The target was a toxin of the RelE/ParE family, part of a type II toxin-antitoxin system from Candidatus Amesbacteria. Its binding site was a mostly helical surface, bordered by a strand, that mixed hydrophobic and charged side chains.

Target sequence, possibly a single domain of the protein: MWQTDFYTSTSGKSPVIEFIRDLQKIEKAKITNCIDLLTNHGPNLHEPHSKKLSGYKNLFELRTSGNSPIRLIYYQVGQKYIILHGFIKKTNKTPRKEIQTALNRIS

The binder was a nanobody (VHH), numbered here sequentially along its chain.

Starting sequence: QVQLQESGGGLVQAGGSLRLSCAASGTTFALRDMGWYRQAPGKEREFVAAIDDRDTTYYADSVKGRFTISRDNAKNTVYLQMNSLKPEDTAVYYCAVLPALSYGPSSVLYWGQGTQVTVSS

Predicted complex (target, then binder):
């Protein structure tokens, strides 16, 4: 059994939850379903839904397709996933700034 | 595996009140639209109330002013406060996870097991 949580700042806010809430309904439904797949399948979740980020230990990216594809960067600790950062895909490679934002949220 | 567990049903006299609860697991509750449906014996399952992820509420005409849906995202729980109950409210009540675009019963993503509400004369 896997558990999936969201990064929460010291003030109790989750920027990822707010990012997802602001998405168009179709894109929000797609990414919410991917989060549920992660929880249910854990390490058995592979491309096209999930991709390991090269050069980083235990850092991964959830992925949707379509007109405004969504990316969520998450990491694994034990039997648990923490979703750190979300963005709309604009390039084939994940921009370093998005990875850095996620890395700054690992505690 | 999304799981929805209803509680709070029972027998009550007409004019009385009940509060239903539904605890959700296996899904990101704060991001889901939630609803309540009911099914009386020999009838189709019908919409009762819904609450979206921003706490906007929607009600069937037959329950407006008597029922209140609410949610507590910290507890992954949706509630239905049922006041001024009538014998016509007798049904099995189901908690549901709703799609982002539709609240019709054929569009429900996940159903709970149901809880019986019986309103006596």
């Amino acid at each position: 059994m896997w558990q999936t949580d969201f990064y929460t700042s010291t003030s109790g806010k989750s920027p990822v939850i707010e990012f997802i809430r602001d998405l168009q309904k179709i894109e929000k439904a797609k990414i919410t379903n991917c989060i549920d797949l992660l929880t249910n399948h854990g390490p058995n979740l592979h491309e096209p839904h999930s991709k390991k980020l090269s050069g980083y230990k235990n850092l991964f990216e959830l992925r949707t397709s379509g007109n405004s594809p969504i990316r969520l960067i998450y990491y694994q600790v034990g039997q648990k996933y923490i979703i750190l950062h979300g963005f709309i895909k604009k390039t084939n490679k994940t921009p370093r700034k998005e990875i850095q934002t996620a890395l700054n949220r690992i505690s | 595996q999304v799981q929805l567990q209803e509680s709070g049903g029972g027998l009550v006299q007409a004019g009385g009140s009940l509060r239903l609860s539904c605890a959700a697991s296996g899904t990101t509750f704060a991001l889901r639209d939630m609803g309540w449906y009911r099914q009386a014996p020999g009838k189709e399952r019908e919409f009762v109330a819904a609450i979206d992820d921003r706490d906007t509420t929607y009600y069937a005409d037959s329950v407006k002013g008597r029922f209140t849906i609410s949610r507590d995202n910290a507890k992954n729980t949706v509630y239905l406060q049922m006041n001024s109950l009538k014998p016509e409210d007798t049904a099995v009540y189901y908690c549901a996870v709703l799609p982002a675009l539709s609240y019709g019963p054929s569009s429900v993503l996940y159903w709970g097991q149901g809880t019986q509400v019986t309103v006596s004369s």

All structures and binding effects described here were computed, not measured. Each design was made from the running best, initially the starting nanobody, and compared with it.

## Design 1

D33N/D53N lowered predicted affinity. Binder Asp53 in CDR2 had formed a salt bridge with target Lys28, while Asp33 in CDR1 only grazed target Lys25. The variant could not be placed reliably. Removing negative charge near these lysines was a plausible cause, although neither swap was tested alone.

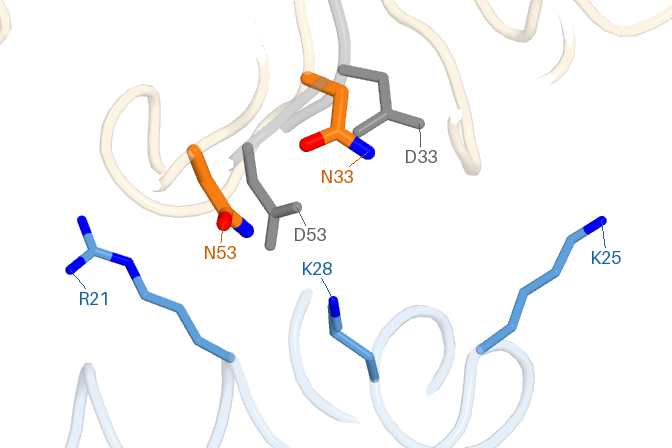
D33N/D53N near target Arg21, Lys25 and Lys28, with old side chains in gray, new ones in orange and target residues in blue. The close-ups each come from a single predicted structure, whose polar contacts are dashed; a bond that most other predictions lack is treated as absent in the text.

## Design 2

Predicted affinity was lower with D53E/R54D, and the binding mode was uncertain. Glutamate kept the charge that had paired binder Asp53 with target Lys28 but lengthened the side chain. Neighboring Arg54, which had brushed target Arg21, had its charge reversed. Either change could have been responsible.

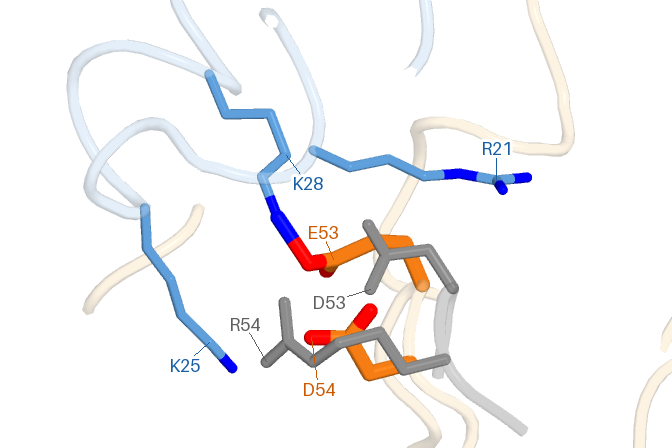
D53E/R54D near target Arg21, Lys25 and Lys28.

## Design 3

A30I raised predicted affinity and became the running best. In CDR1, Ala30 had made a backbone hydrogen bond to target Arg21, whereas Ile30 rested against target Ile17. The added hydrophobic contact apparently outweighed the loss of that bond and of one between the binder's Gln1 backbone and target Asn40.

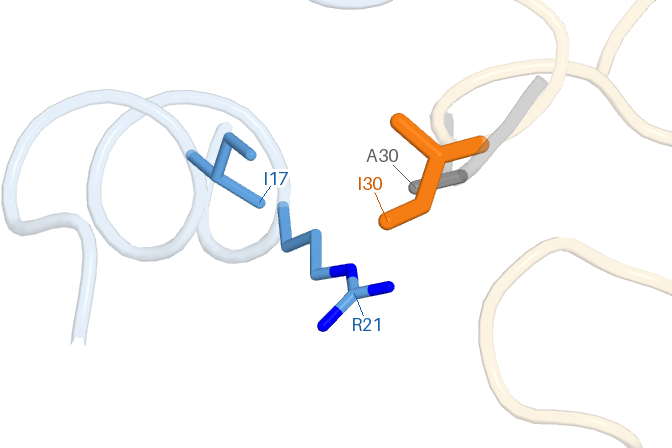
A30I beside target Ile17 and Arg21.

## Design 4

With I30H/L31S, predicted affinity was far lower, and no dependable complex emerged. Binder Ile30 had contacted target Ile17, and Leu31 had lain against target Ile20 and Thr32, its backbone bonded to Lys28. Placing polar side chains at both positions probably suited this largely nonpolar patch poorly.

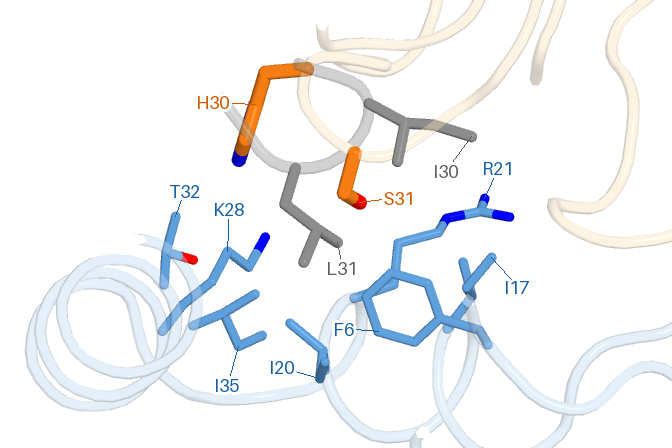
I30H/L31S among target Phe6, Ile17, Ile20 and Thr32.

## Design 5

L31I gave lower predicted affinity. Binder Leu31 had contacted target Ile20, Lys28 and Thr32, but the variant's position was unresolved. Isoleucine matches leucine in size and hydrophobicity, so its branching close to the backbone may have fitted the loop badly.

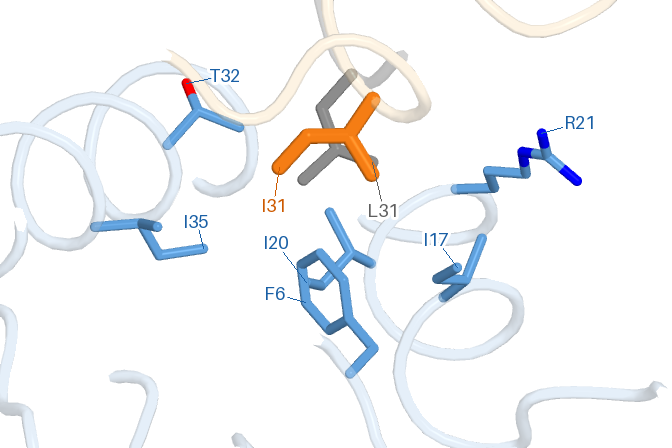
L31I near target Ile20 and Thr32.

## Design 6

R54D/A100M reduced predicted affinity. In the running best, binder Arg54 lay along target Arg21 and formed a salt bridge with Asp22. Aspartate, which would repel Asp22, kept no stable contact. In CDR3, Met100 only skimmed target Lys25, against which the smaller alanine had nestled. The backbone bond from binder Leu31 to target Lys28 also disappeared.

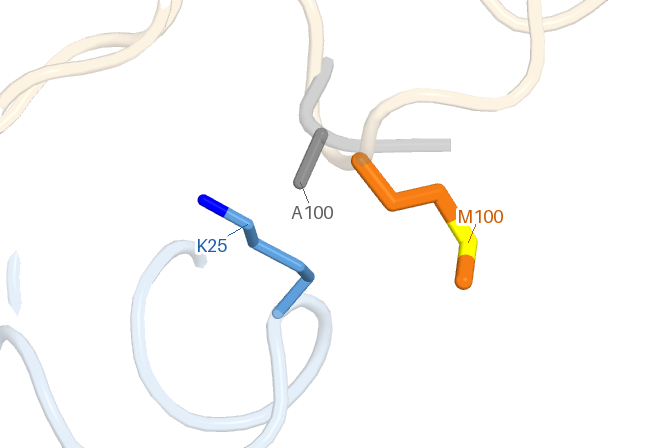
A100M beside target Lys25.

## Design 7

Predicted affinity was much lower for R32Y/R54N, which had no well-defined placement. Binder Arg32 in CDR1 had lain against target Thr32, hydrogen-bonded to Asn33 and formed a salt bridge with Asp36, while Arg54 had paired with target Asp22. The neutral replacements could not reproduce these charge pairs, a likely reason for the drop.

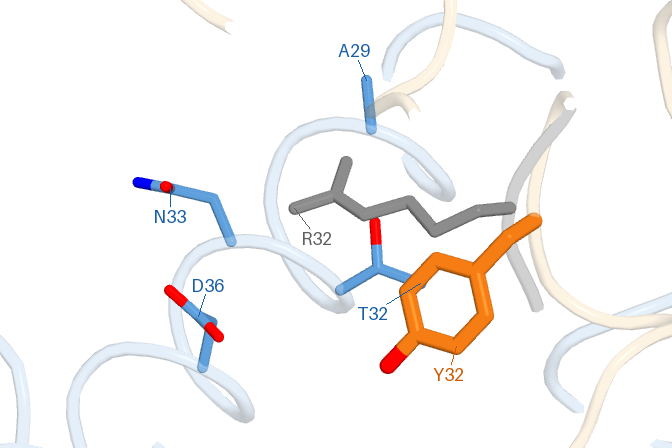
R32Y near target Thr32, Asn33 and Asp36.

## Design 8

T28D/L101R lowered predicted affinity sharply and left the binding mode unclear. Binder Thr28 in CDR1 had contacted target Phe6 and hydrogen-bonded to Asp36, so an aspartate there risked repulsion. In CDR3, arginine replaced a leucine resting on target Ile26, bringing positive charge near the target's lysines. These effects could not be separated.

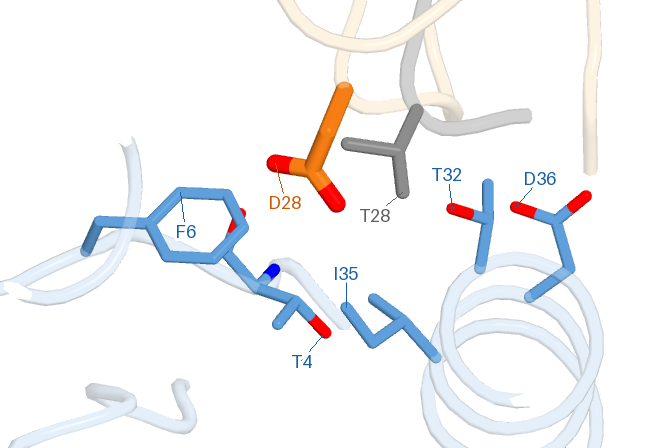
T28D near target Phe6, Ile35 and Asp36.

## Design 9

L31F/L101Y left predicted affinity about the same, and the running best was retained. Binder Phe31 spread beyond target Ile20 and Thr32 to Phe6, Ile17 and Arg21, but lacked leucine's backbone bond to Lys28. Tyr101 lost the contact with target Ile26 and found no lasting substitute. Gains and losses may have cancelled.

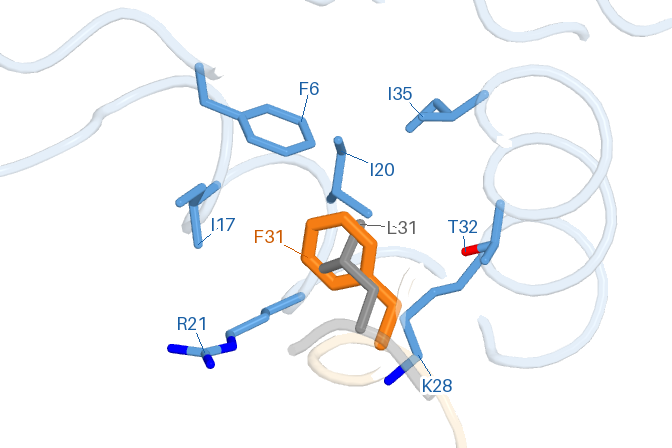
L31F among target Phe6, Ile17, Ile20, Arg21 and Thr32.

## Design 10

Predicted affinity was higher with M34L/L101G, and both swaps were carried forward. Binder position 34 in CDR1 had no persistent target contact before or after. Gly101 gave up leucine's contact with target Ile26 and only grazed Lys25. The contacts did not explain the gain, which may have come from altered loop conformations.

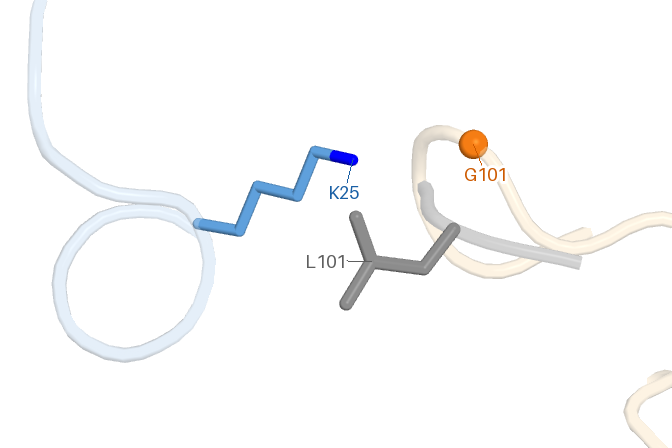
L101G near target Lys25, with the old binder superimposed on the new pose.

## Design 11

G26A/L31M resulted in far lower predicted affinity. Binder Met31 reached target Phe6 as well as Ile20 and Thr32, but lost the backbone bond to Lys28. Ala26 lacked glycine's backbone bond to target Asn40. Binder Thr27 and Thr28 also lost their bonds to target Asp36, and Thr28 left Phe6. The start of CDR1 thus appeared dislodged, perhaps because it needed glycine's backbone freedom, although methionine could have contributed.

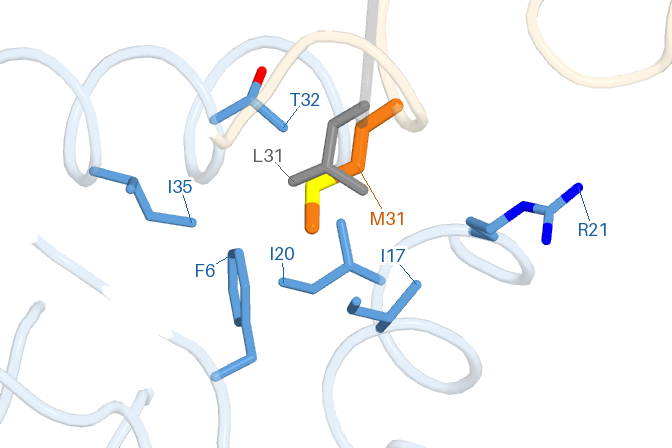
L31M near target Phe6, Ile20 and Thr32.

## Design 12

L31G/A100P increased predicted affinity, making this the running best. Binder Gly31 kept only faint contact with leucine's partners, target Ile20, Lys28 and Thr32. However, neighboring Ile30 now also reached target Phe6 and Ile20, and binder Arg32 gained a hydrogen bond to the backbone of target Thr32. Pro100 extended alanine's contact with target Lys25 to Lys28 and Ala29. Binder Thr28 lost its contact with target Phe6 and its side-chain bond to Asp36. Glycine may have let CDR1 settle differently, while proline's rigid ring fitted against the helix.

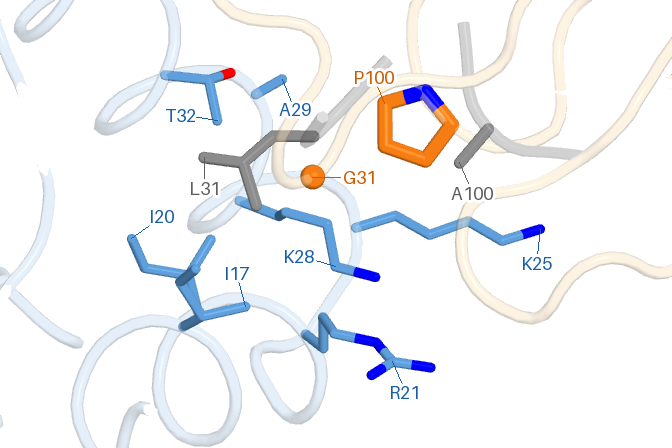
L31G/A100P near target Ile20, Lys25, Lys28, Ala29 and Thr32.

## Design 13

R54Y alone lowered predicted affinity. Binder Arg54 had by now formed salt bridges with target Glu18 and Asp22, despite lying against the like-charged Arg21. Tyrosine stayed against Arg21 and hydrogen-bonded to its backbone, but could not pair with the acids. The salt bridges seemed to be worth more than relief from the repulsion.

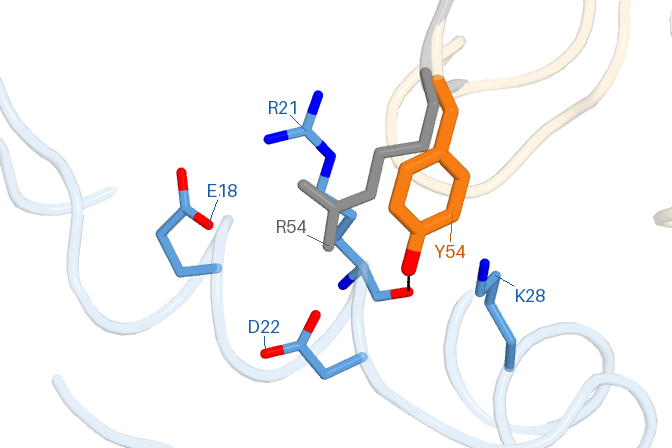
R54Y near target Glu18, Arg21 and Asp22.

## Design 14

For D53F/R54Y, predicted affinity was far lower. The nanobody adopted a different pose, without Asp53's salt bridge to target Lys28, its backbone bond to Arg21, or Arg54's charge pairs. Binder Phe53 instead met target Phe6, Ser14 and Ile17, while Tyr54 lay against Lys13 and Glu18 and hydrogen-bonded to Glu18 and the Ser14 backbone. The drop exceeded that for R54Y alone, suggesting that Asp53 helped hold the earlier orientation.

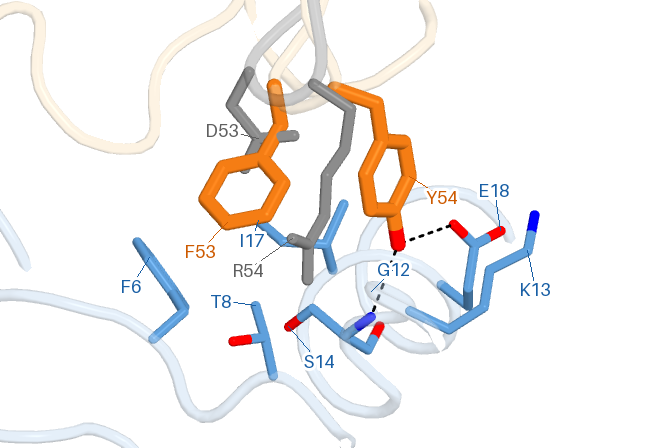
D53F/R54Y near target Phe6, Lys13, Ser14, Ile17 and Glu18, with the old binder superimposed on the new pose.

## Design 15

P100D gave lower predicted affinity. Binder Asp100 stayed against target Lys25 and gained a salt bridge with Lys28, but lost proline's close fit against Lys28 and Ala29. Shape and rigidity seemed to matter more here than charge, perhaps because binder Asp53 already supplied a partner for that lysine.

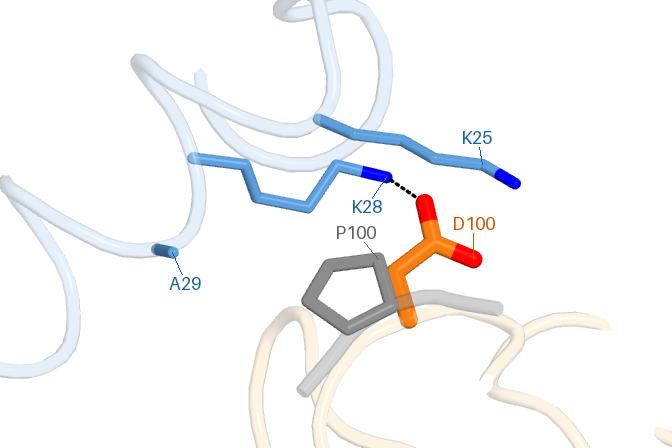
P100D beside target Lys25, Lys28 and Ala29.

## Design 16

Predicted affinity fell steeply with R32Y, and the variant could not be positioned with any certainty. Binder Arg32 had rested on target Thr32, hydrogen-bonded to it and to Asn33, and formed a salt bridge with Asp36. Tyrosine lacks both the charge and the flexible, multiple hydrogen-bond donors of arginine. Made alone, the swap pointed to Arg32 as an anchor.

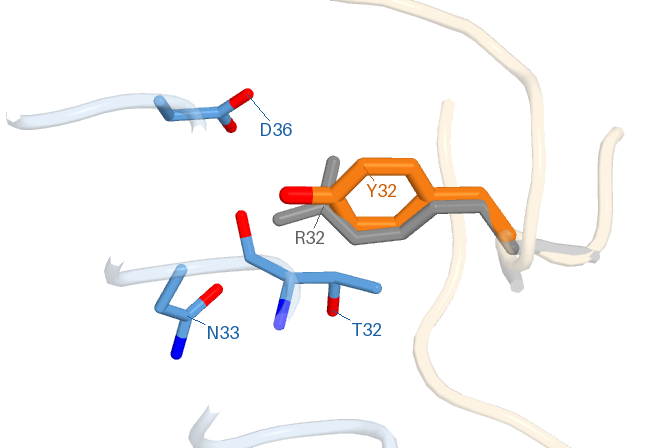
R32Y near target Thr32, Asn33 and Asp36, with the variant superimposed on the earlier design's pose.

## Design 17

Y110E made predicted affinity much lower. Binder Tyr110 in CDR3 had hydrogen-bonded to target Asp36, whereas glutamate held no stable contact and was probably repelled. Other contacts shifted too. Binder Arg32 and Asp53 lost backbone-mediated bonds to target Thr32 and Arg21, respectively, and Arg54 left target Glu18 and approached the like-charged Lys28. New contacts from binder Thr28 to target Thr32 and from Arg54 to the Arg21 backbone did not compensate.

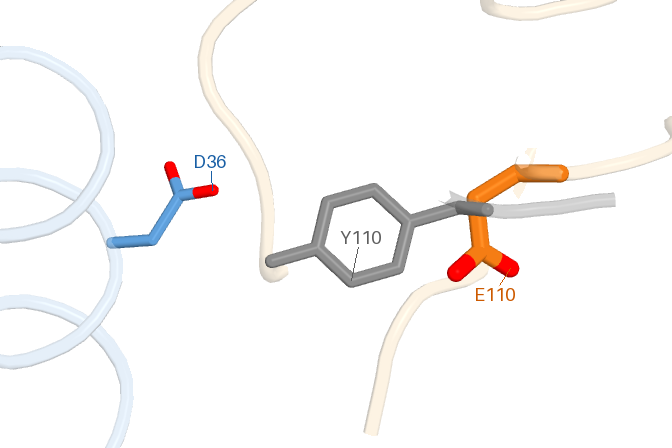
Y110E near target Asp36.

## Design 18

Predicted affinity was lower with L109Y. Leu109 in CDR3 had only skimmed target Asn33, and tyrosine added just a glancing contact with Ala29. Meanwhile, binder Thr28 lost its contact with target Ile35 and its backbone bond to Asp36, and Ile30 drew away from target Ile20. The bulkier ring may have displaced CDR1 indirectly.

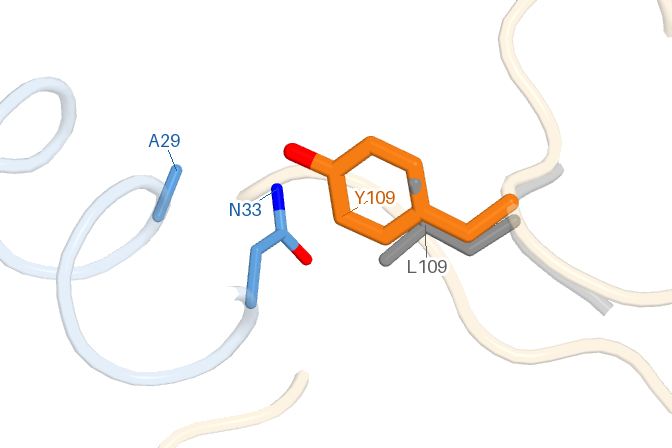
L109Y near target Ala29 and Asn33.

## Design 19

R54Y/P100A lowered predicted affinity greatly. Binder Tyr54 remained against target Arg21 without arginine's salt bridges to Glu18 and Asp22. Ala100 only brushed target Lys25 and Lys28, and binder Asp53 lost its salt bridge to Lys28. The loss was larger than with R54Y alone, which supported a contribution from Pro100.

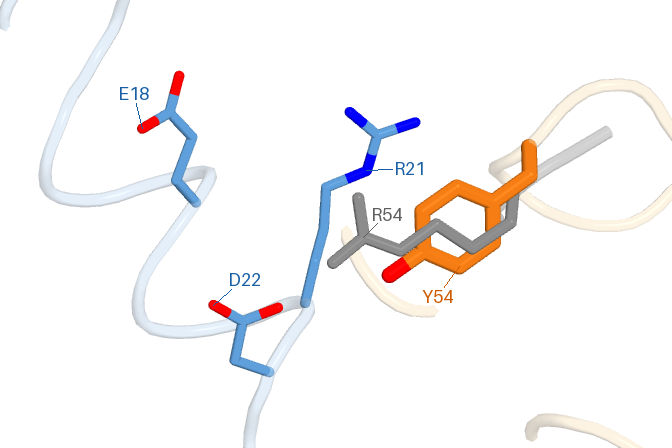
R54Y near target Glu18, Arg21 and Asp22.

## Final design and target preferences

The best design overall was design 12, carrying A30I/L31G/M34L/A100P/L101G. Its predicted affinity was far higher than that of the starting nanobody, and its interface was modelled with confidence.

Final sequence: QVQLQESGGGLVQAGGSLRLSCAASGTTFIGRDLGWYRQAPGKEREFVAAIDDRDTTYYADSVKGRFTISRDNAKNTVYLQMNSLKPEDTAVYYCAVLPPGSYGPSSVLYWGQGTQVTVSS

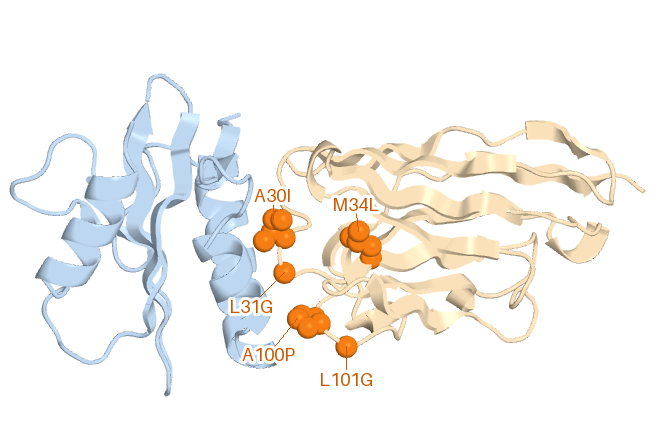
The final complex, with the target in pale blue, the binder in pale orange and side chains that differ from the start as orange spheres.

The predictions favored a binder that surrounded the target's hydrophobic patch with matched charges. Binder Ile30 supplied the nonpolar side chain for target Phe6, Ile17 and Ile20. Target Asp36 was the polar hub, engaged by binder Arg32, Tyr110, Thr27 and the Thr28 backbone, while the backbones of binder Gln1 and Gly26 held target Asn40. In CDR2, the preferred arrangement was aspartate at 53 for target Lys28, next to arginine at 54 for target Glu18 and Asp22. In CDR3, proline at 100 suited the surface formed by target Lys25, Lys28 and Ala29. Glycine was accepted at binder positions 31 and 101, though each was introduced only alongside another swap.

The predictions disfavored tyrosine in place of either interface arginine, acidic side chains facing target Asp36, aspartate at binder position 100, isoleucine at 31 and tyrosine at 109. A new contact was not enough when it came at the expense of an established charge pair or the fit of CDR1.